Student: The target is a Cupin 2 conserved barrel domain-containing protein from Hyphomicrobiales, and the binder is a nanobody. Both chains are numbered sequentially, not by an antibody scheme.
Target sequence: MTKLRETISVSMTKILSFFTRDRDELMKQPMFTPFKVIDGVFVGGIVMVKDTDWEMHPSGDETLTLLSGRIDIVFLEGGREVTSSLHPSQSCIVPKGVWHRQVVLAESKLIFQTYGTDTQHRKYQPQA
Starting nanobody: QVQLQESGGGLVQAGGSLRLSCAASERISSIFSMGWFRQGPGKEREFAAAIIGFSGTTYYADSVKGRFTISRDNDKNTVYLQMNSLKPDDTAVYYCAAERNYGGGGPRDPDDYDYWGQGTQVTVSS
Every structure and every effect on binding here is computed, not measured: a structure prediction model scores each interface, and the calls rest on that. The first round is F54W/Y102G. What do the old residues do?

Tutor: Phe54, in CDR2, rests on the target's Met31, Thr33 and Phe42. Tyr102, in CDR3, lies against the target's Ile46 and Thr52 and hydrogen-bonds to its Glu55. With both mutations, predicted affinity is much lower, and the model can't place the binder with confidence. Gly102 has no side chain to replace what Tyr102 did, which probably hurts, but the pair can't show how much F54W adds. The working design stays as it was.

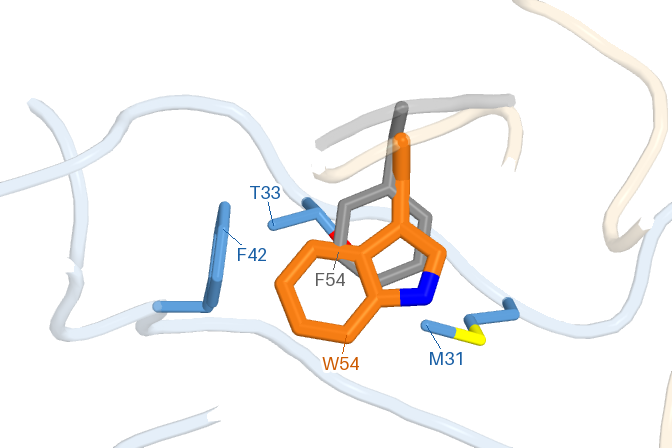
F54W near the target's Met31, Thr33 and Phe42, laid onto the earlier pose, with the old side chain gray, the new one orange and the target blue. Throughout, dashed lines are the polar contacts of just the one model drawn; the text counts only contacts that most of the models share.

Student: Next is S30N/F54Q. Ser30 is in CDR1 and only grazes the target's Gln29, while Phe54 still covers Met31, Thr33 and Phe42.

Tutor: The modelled interaction gets much weaker, again without a trustworthy placement, so neither mutation is kept. A likely reason is that polar Gln suits this largely hydrophobic patch less well than aromatic Phe. S30N came along too, so the blame can't be assigned firmly.

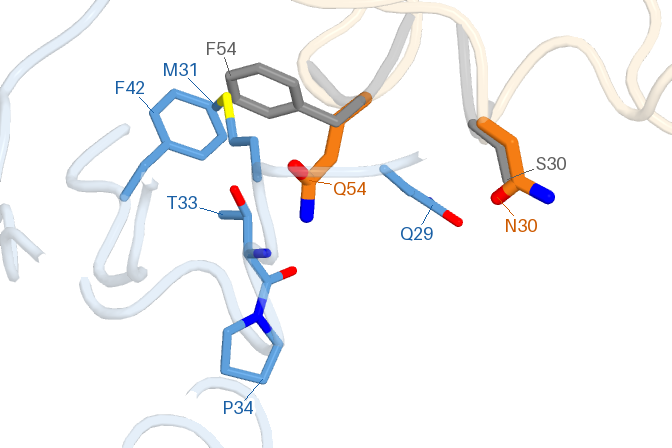
F54Q and S30N laid onto the earlier pose, near the target's Gln29, Met31, Thr33 and Phe42.

Student: What about F32Y/P107G? Phe32, in CDR1, sits on the target's Met31, and Pro107, in CDR3, sits against its His121.

Tutor: Predicted affinity is lower, and the working design is unchanged. The binder shifts: Tyr32 makes only slight contact with Met31 and His121, and Gly107 holds nothing steadily. Arg100 now leans on the target's Lys28 and Pro30, while Asn101 leaves Pro30 for Val49. The backbone hydrogen bond between Gly104 and the target's Asp53 is gone. Losing proline's bulk and stiffness may contribute, but the two mutations aren't separated.

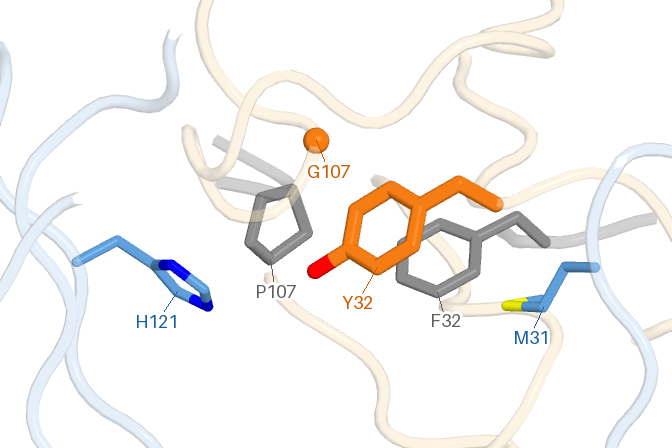
F32Y and P107G near the target's Met31 and His121.

Student: Then G105V, alone. Gly105 is in CDR3, just grazing the target's Asp53 and His121.

Tutor: Here the modelled interaction is much weaker, and the pose can't be trusted. Valine adds bulk where glycine had no side chain, and there may be no room for it. Gly105 stays.

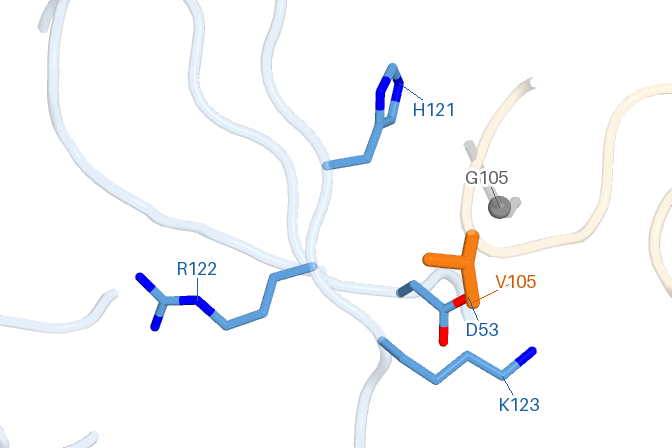
G105V laid onto the earlier pose, near the target's Asp53, His121 and Lys123.

Student: S55G is also a single mutation. Ser55, in CDR2, touches the target's Phe42. How does glycine do?

Tutor: Much lower predicted affinity, with no dependable placement, so Ser55 remains. Glycine removes the side chain that met Phe42 and may loosen the loop. That small contact hardly seems enough to explain so large a drop.

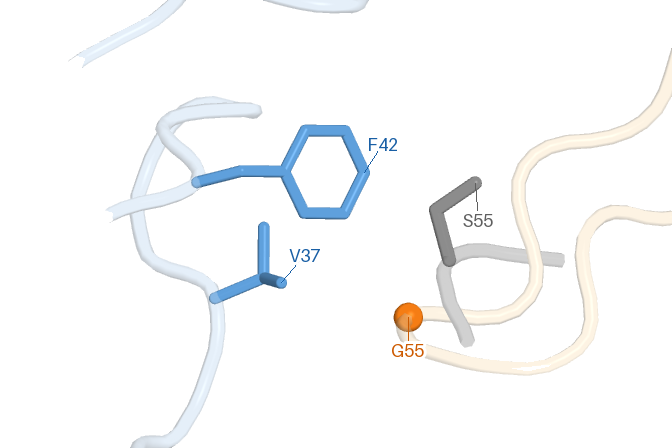
S55G near the target's Val37 and Phe42.

Student: F32Y returns, this time as F32Y/T57I. Phe32 is on Met31 as before, and Thr57, in CDR2, has no steady contact with the target.

Tutor: Predicted affinity is higher, and both mutations are carried forward. Tyr32 keeps the place on Met31, and Ile57 now reaches the target's Phe42. Two hydrogen bonds disappear: Tyr59's to the backbone of the target's Thr119, and Arg100's to the backbone of its Lys28. The new hydrophobic contact on Phe42 may outweigh them, though the pair doesn't say which mutation matters more.

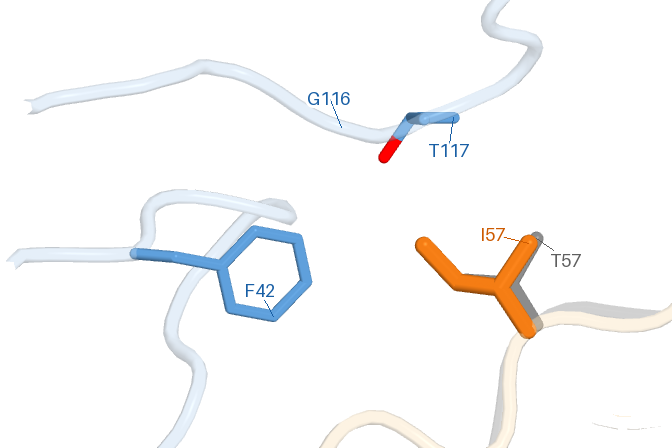
T57I near the target's Phe42, Gly116 and Thr117.

Student: From that working design, Y102W is tried alone. What is Tyr102 touching now?

Tutor: It lies on the target's Met31 and Ile46 and hydrogen-bonds to Glu55. With tryptophan, the modelled interaction gets stronger, so Trp102 joins the working design. It spreads over Met31, Ile46, Met48, Thr52 and Glu55, and Tyr59 regains its hydrogen bond to the backbone of Thr119. The tyrosine's own hydrogen bond is given up, but a larger aromatic surface over hydrophobic residues probably more than pays for it.

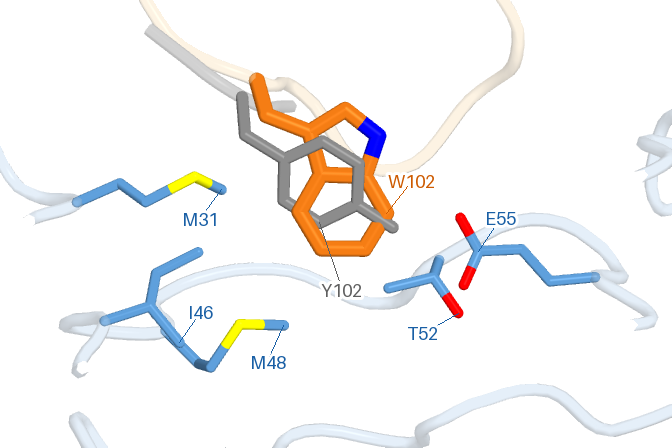
Y102W near the target's Met31, Ile46, Met48, Thr52 and Glu55.

Student: Now S55I/G103A. Ser55 is against Phe42, and Gly103, in CDR3, lightly meets the target's Lys50 and Asp51.

Tutor: Predicted affinity falls sharply and the model loses its confident placement; neither mutation is kept. Both new side chains are bulkier than the old ones, so crowding is a reasonable guess, though not one that can be pinned on either position.

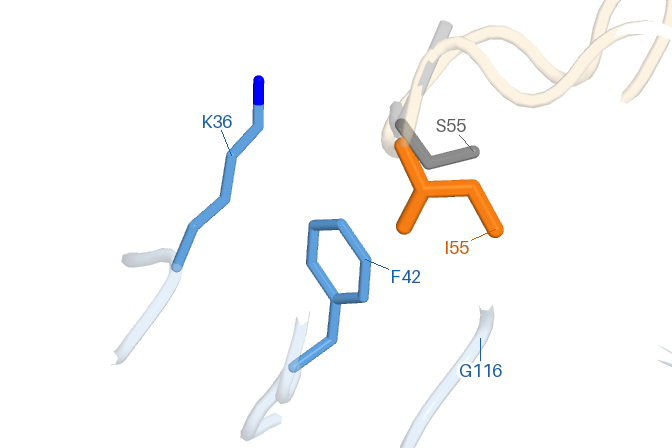
S55I laid onto the earlier pose, near the target's Lys36, Phe42 and Gly116.

Student: Would threonine do at the same place? S55T keeps the hydroxyl and adds only a methyl group, where Ser55 touches Phe42.

Tutor: The modelled interaction is weaker, though the binder can still be placed. Thr55 stays on Phe42, but Phe54 loses its own contact there and Tyr59 loses its hydrogen bond to the backbone of Thr119. Even one extra methyl may crowd the neighbors. Serine stays.

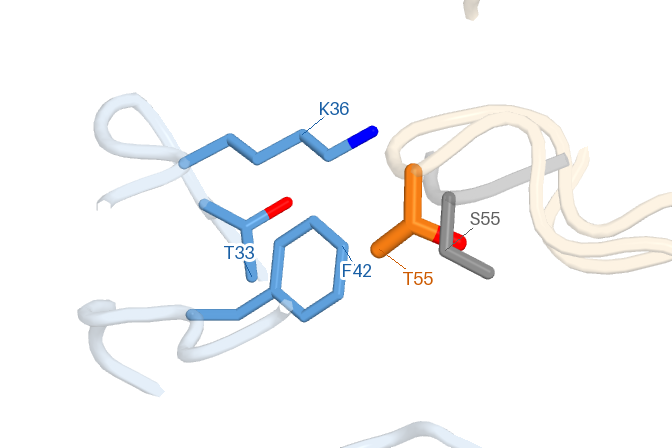
S55T near the target's Thr33, Lys36 and Phe42.

Student: G104L/D112E changes CDR3 twice. Gly104 shares a backbone-to-backbone hydrogen bond with the target's Asp53. Asp112 forms a salt bridge with its Lys123 but also sits near Asp53, another negative charge.

Tutor: Predicted affinity is much lower, with no reliable pose, and the working design is unchanged. D112E keeps the negative charge, so charge alone doesn't explain the drop. Leucine's bulk at 104 could be disturbing the loop, but the pair leaves that open.

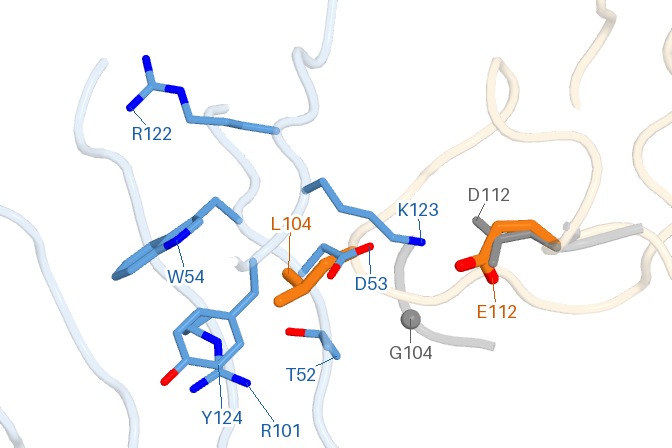
G104L and D112E laid onto the earlier pose, near the target's Thr52, Asp53 and Lys123.

Student: G106R puts a long, positively charged side chain in CDR3, where Gly106 merely skims the target's His121. What happens?

Tutor: The modelled interaction becomes much weaker, and the placement is lost. Arginine is large, and the target's Lys123 and Arg122 are positive too, so size, charge or both could be at fault. Gly106 stays.

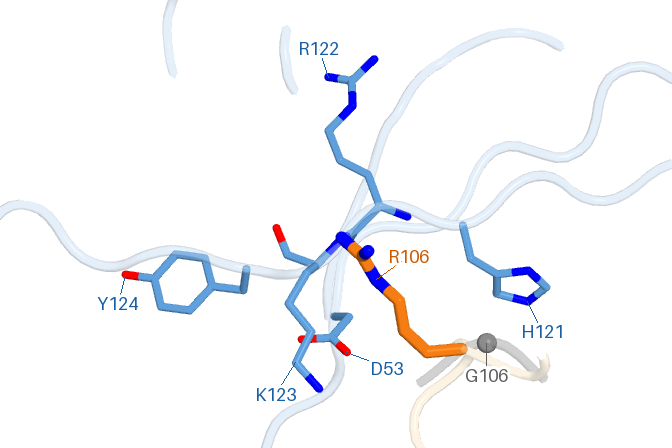
G106R laid onto the earlier pose, near the target's Asp53, His121, Arg122 and Lys123.

Student: Next, R100A/G103D, both in CDR3. Arg100 now has only slight contact with Lys28, and Gly103 with Lys50 and Asp51.

Tutor: Predicted affinity drops a great deal, and no pose holds up, so both mutations are dropped. Arg100 was doing little in the model, so its contacts don't explain the size of the fall. Asp103 would put a negative charge near the target's Asp51, which may hurt, but Lys50 is close by as well.

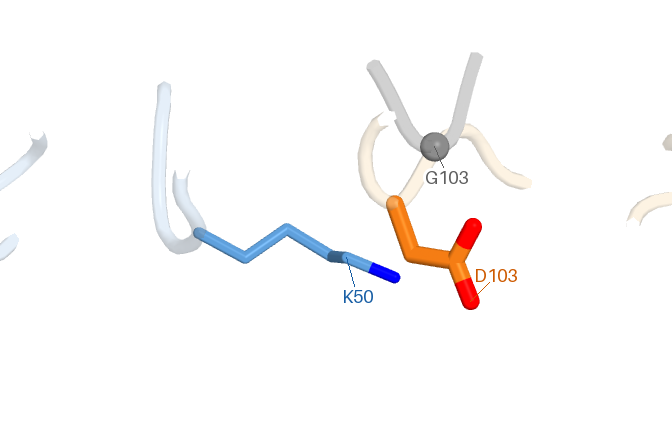
G103D laid onto the earlier pose, near the target's Lys50.

Student: I57V/D109W trims one side chain and enlarges another. Ile57 touches Phe42 and Gly116, and Asp109, in CDR3, forms a salt bridge with Lys123.

Tutor: Together they make the modelled interaction much weaker, and the working design stands. Trp109 does gain broad contact with the target's Asp53, His121, Arg122 and Lys123. But the salt bridge is gone, the binder shifts, Val57 keeps only Phe42, and Tyr59 loses its hydrogen bond to Thr119. An uncharged side chain can't replace the charge pairing with Lys123, which is probably part of the cost.

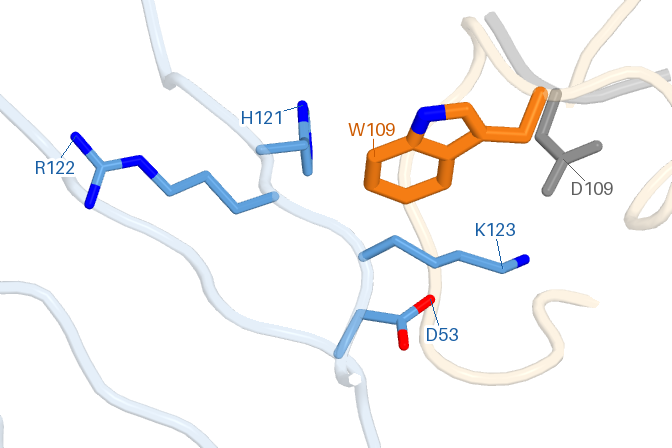
D109W near the target's Asp53, His121, Arg122 and Lys123.

Student: N101F is a single mutation in CDR3. Asn101 hydrogen-bonds to the backbone of Lys28 and rests on Pro30.

Tutor: Predicted affinity is much lower, and the pose is no longer credible. Phenylalanine's side chain can't make that hydrogen bond, and it is much larger, so either could be responsible. Asn101 is kept.

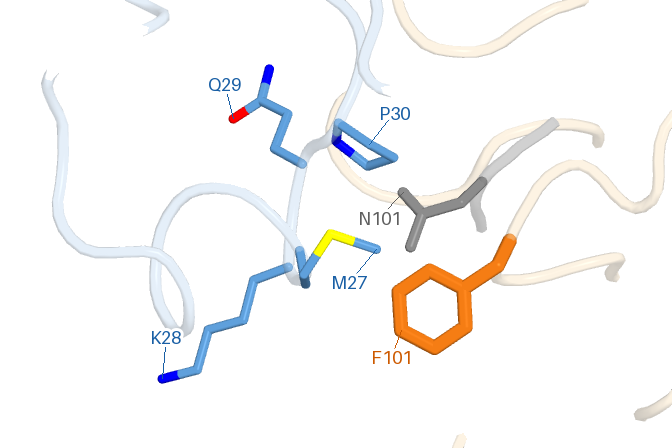
N101F near the target's Met27, Lys28, Gln29 and Pro30.

Student: Back in CDR1, Y32K replaces the tyrosine on Met31 with lysine.

Tutor: That gives a far weaker modelled interaction, with no placement to rely on, and Tyr32 remains. A flexible, charged lysine is probably a poor stand-in for an aromatic ring on hydrophobic Met31.

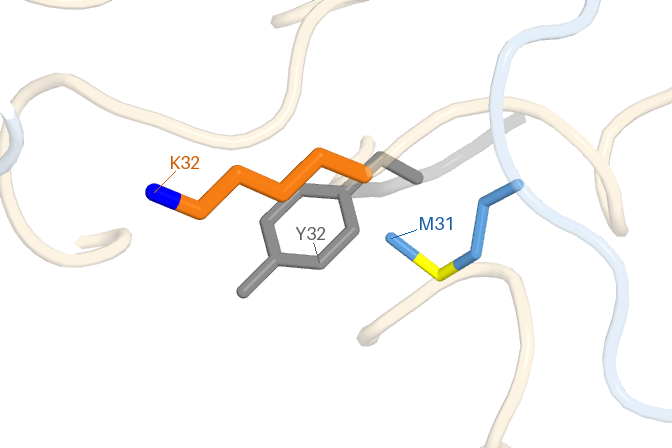
Y32K near the target's Met31.

Student: I57S/D112V removes a hydrophobic side chain in CDR2 and a charged one in CDR3. Ile57 touches Phe42 and Gly116; Asp112 pairs with Lys123 but lies close to Asp53.

Tutor: Predicted affinity is higher, and both mutations enter the working design. Ser57 only skims Gly116, and Val112 has no steady contact. Asp111 takes up a salt bridge with Lys123, while Asp109 comes near Asp53. Removing one negative charge beside Asp53 may help, though Asp109's move blurs that picture, and the two mutations aren't separated. Evidently Ile57's contact with Phe42 can be spared.

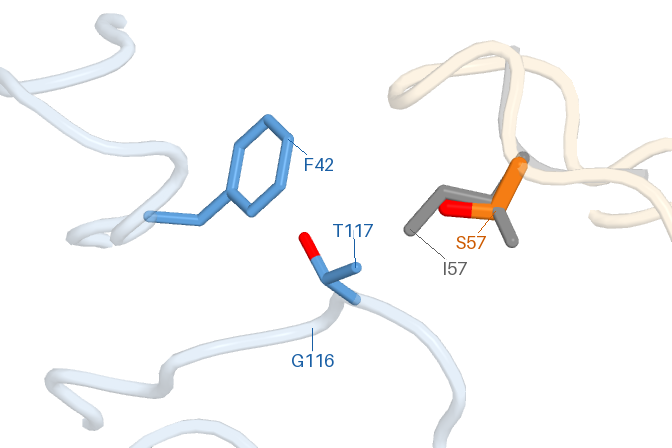
I57S near the target's Phe42, Gly116 and Thr117.

Student: Y32F takes position 32 back to the starting residue. Tyr32 is still on Met31.

Tutor: Predicted affinity is much lower, and the confident pose disappears, so tyrosine stays. The contacts don't explain this: Phe32 sat on Met31 in the starting design too. Only the hydroxyl differs, and the model shows no steady hydrogen bond from it.

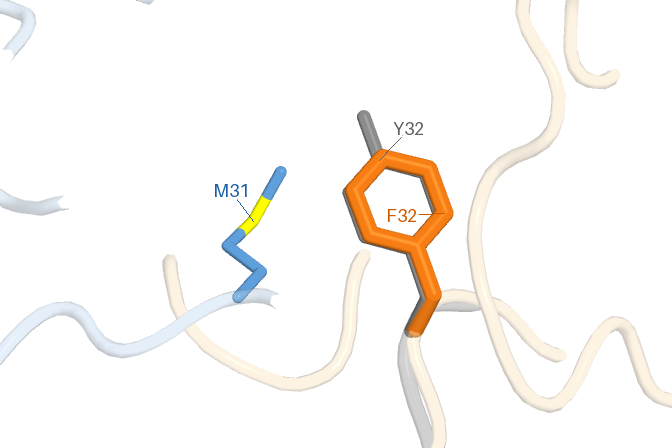
Y32F laid onto the earlier pose, near the target's Met31.

Student: Which design is best overall?

Tutor: The one carrying F32Y/T57S/Y102W/D112V relative to the start. Its predicted affinity is much higher than the starting design's, and its modelled interface is confident.
Final nanobody: QVQLQESGGGLVQAGGSLRLSCAASERISSIYSMGWFRQGPGKEREFAAAIIGFSGSTYYADSVKGRFTISRDNDKNTVYLQMNSLKPDDTAVYYCAAERNWGGGGPRDPDVYDYWGQGTQVTVSS

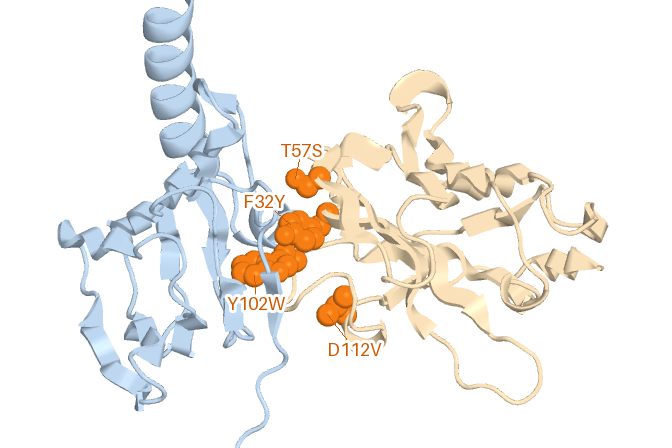
The whole final complex, with the target pale blue, the binder pale orange and the side chains that differ from the start as orange spheres.

Student: So what does this target want from a binder?

Tutor: The predictions favor aromatic side chains over its hydrophobic patch. Trp102 spans Met31 to Glu55, and alone it beats tyrosine. Tyr32 covers Met31, where lysine and, less explicably, phenylalanine do badly in the later designs. Phe54 sits on Thr33 and Phe42; Trp and Gln there fared poorly, but only alongside other mutations.

Beside it, position 55 favors a small serine: glycine and threonine each lower predicted affinity. Asn101 suits Lys28's backbone and Pro30, and Tyr59 reaches Thr119's backbone and His121. Position 57 is more forgiving, since Thr, Ile and Ser all appear in working designs.

Near Lys123, negative charge is useful, with Asp109 and Asp111 both pairing with it in the final model. Asp53 is close by, though, so more acid isn't automatically better.

Finally, avoid bulk in the glycine stretch from 103 to 106. Single mutations at 105 and 106 support that directly; at 103 and 104 the evidence comes only from pairs. Pro107, against His121, also seems worth keeping, though glycine there was tried only together with F32Y.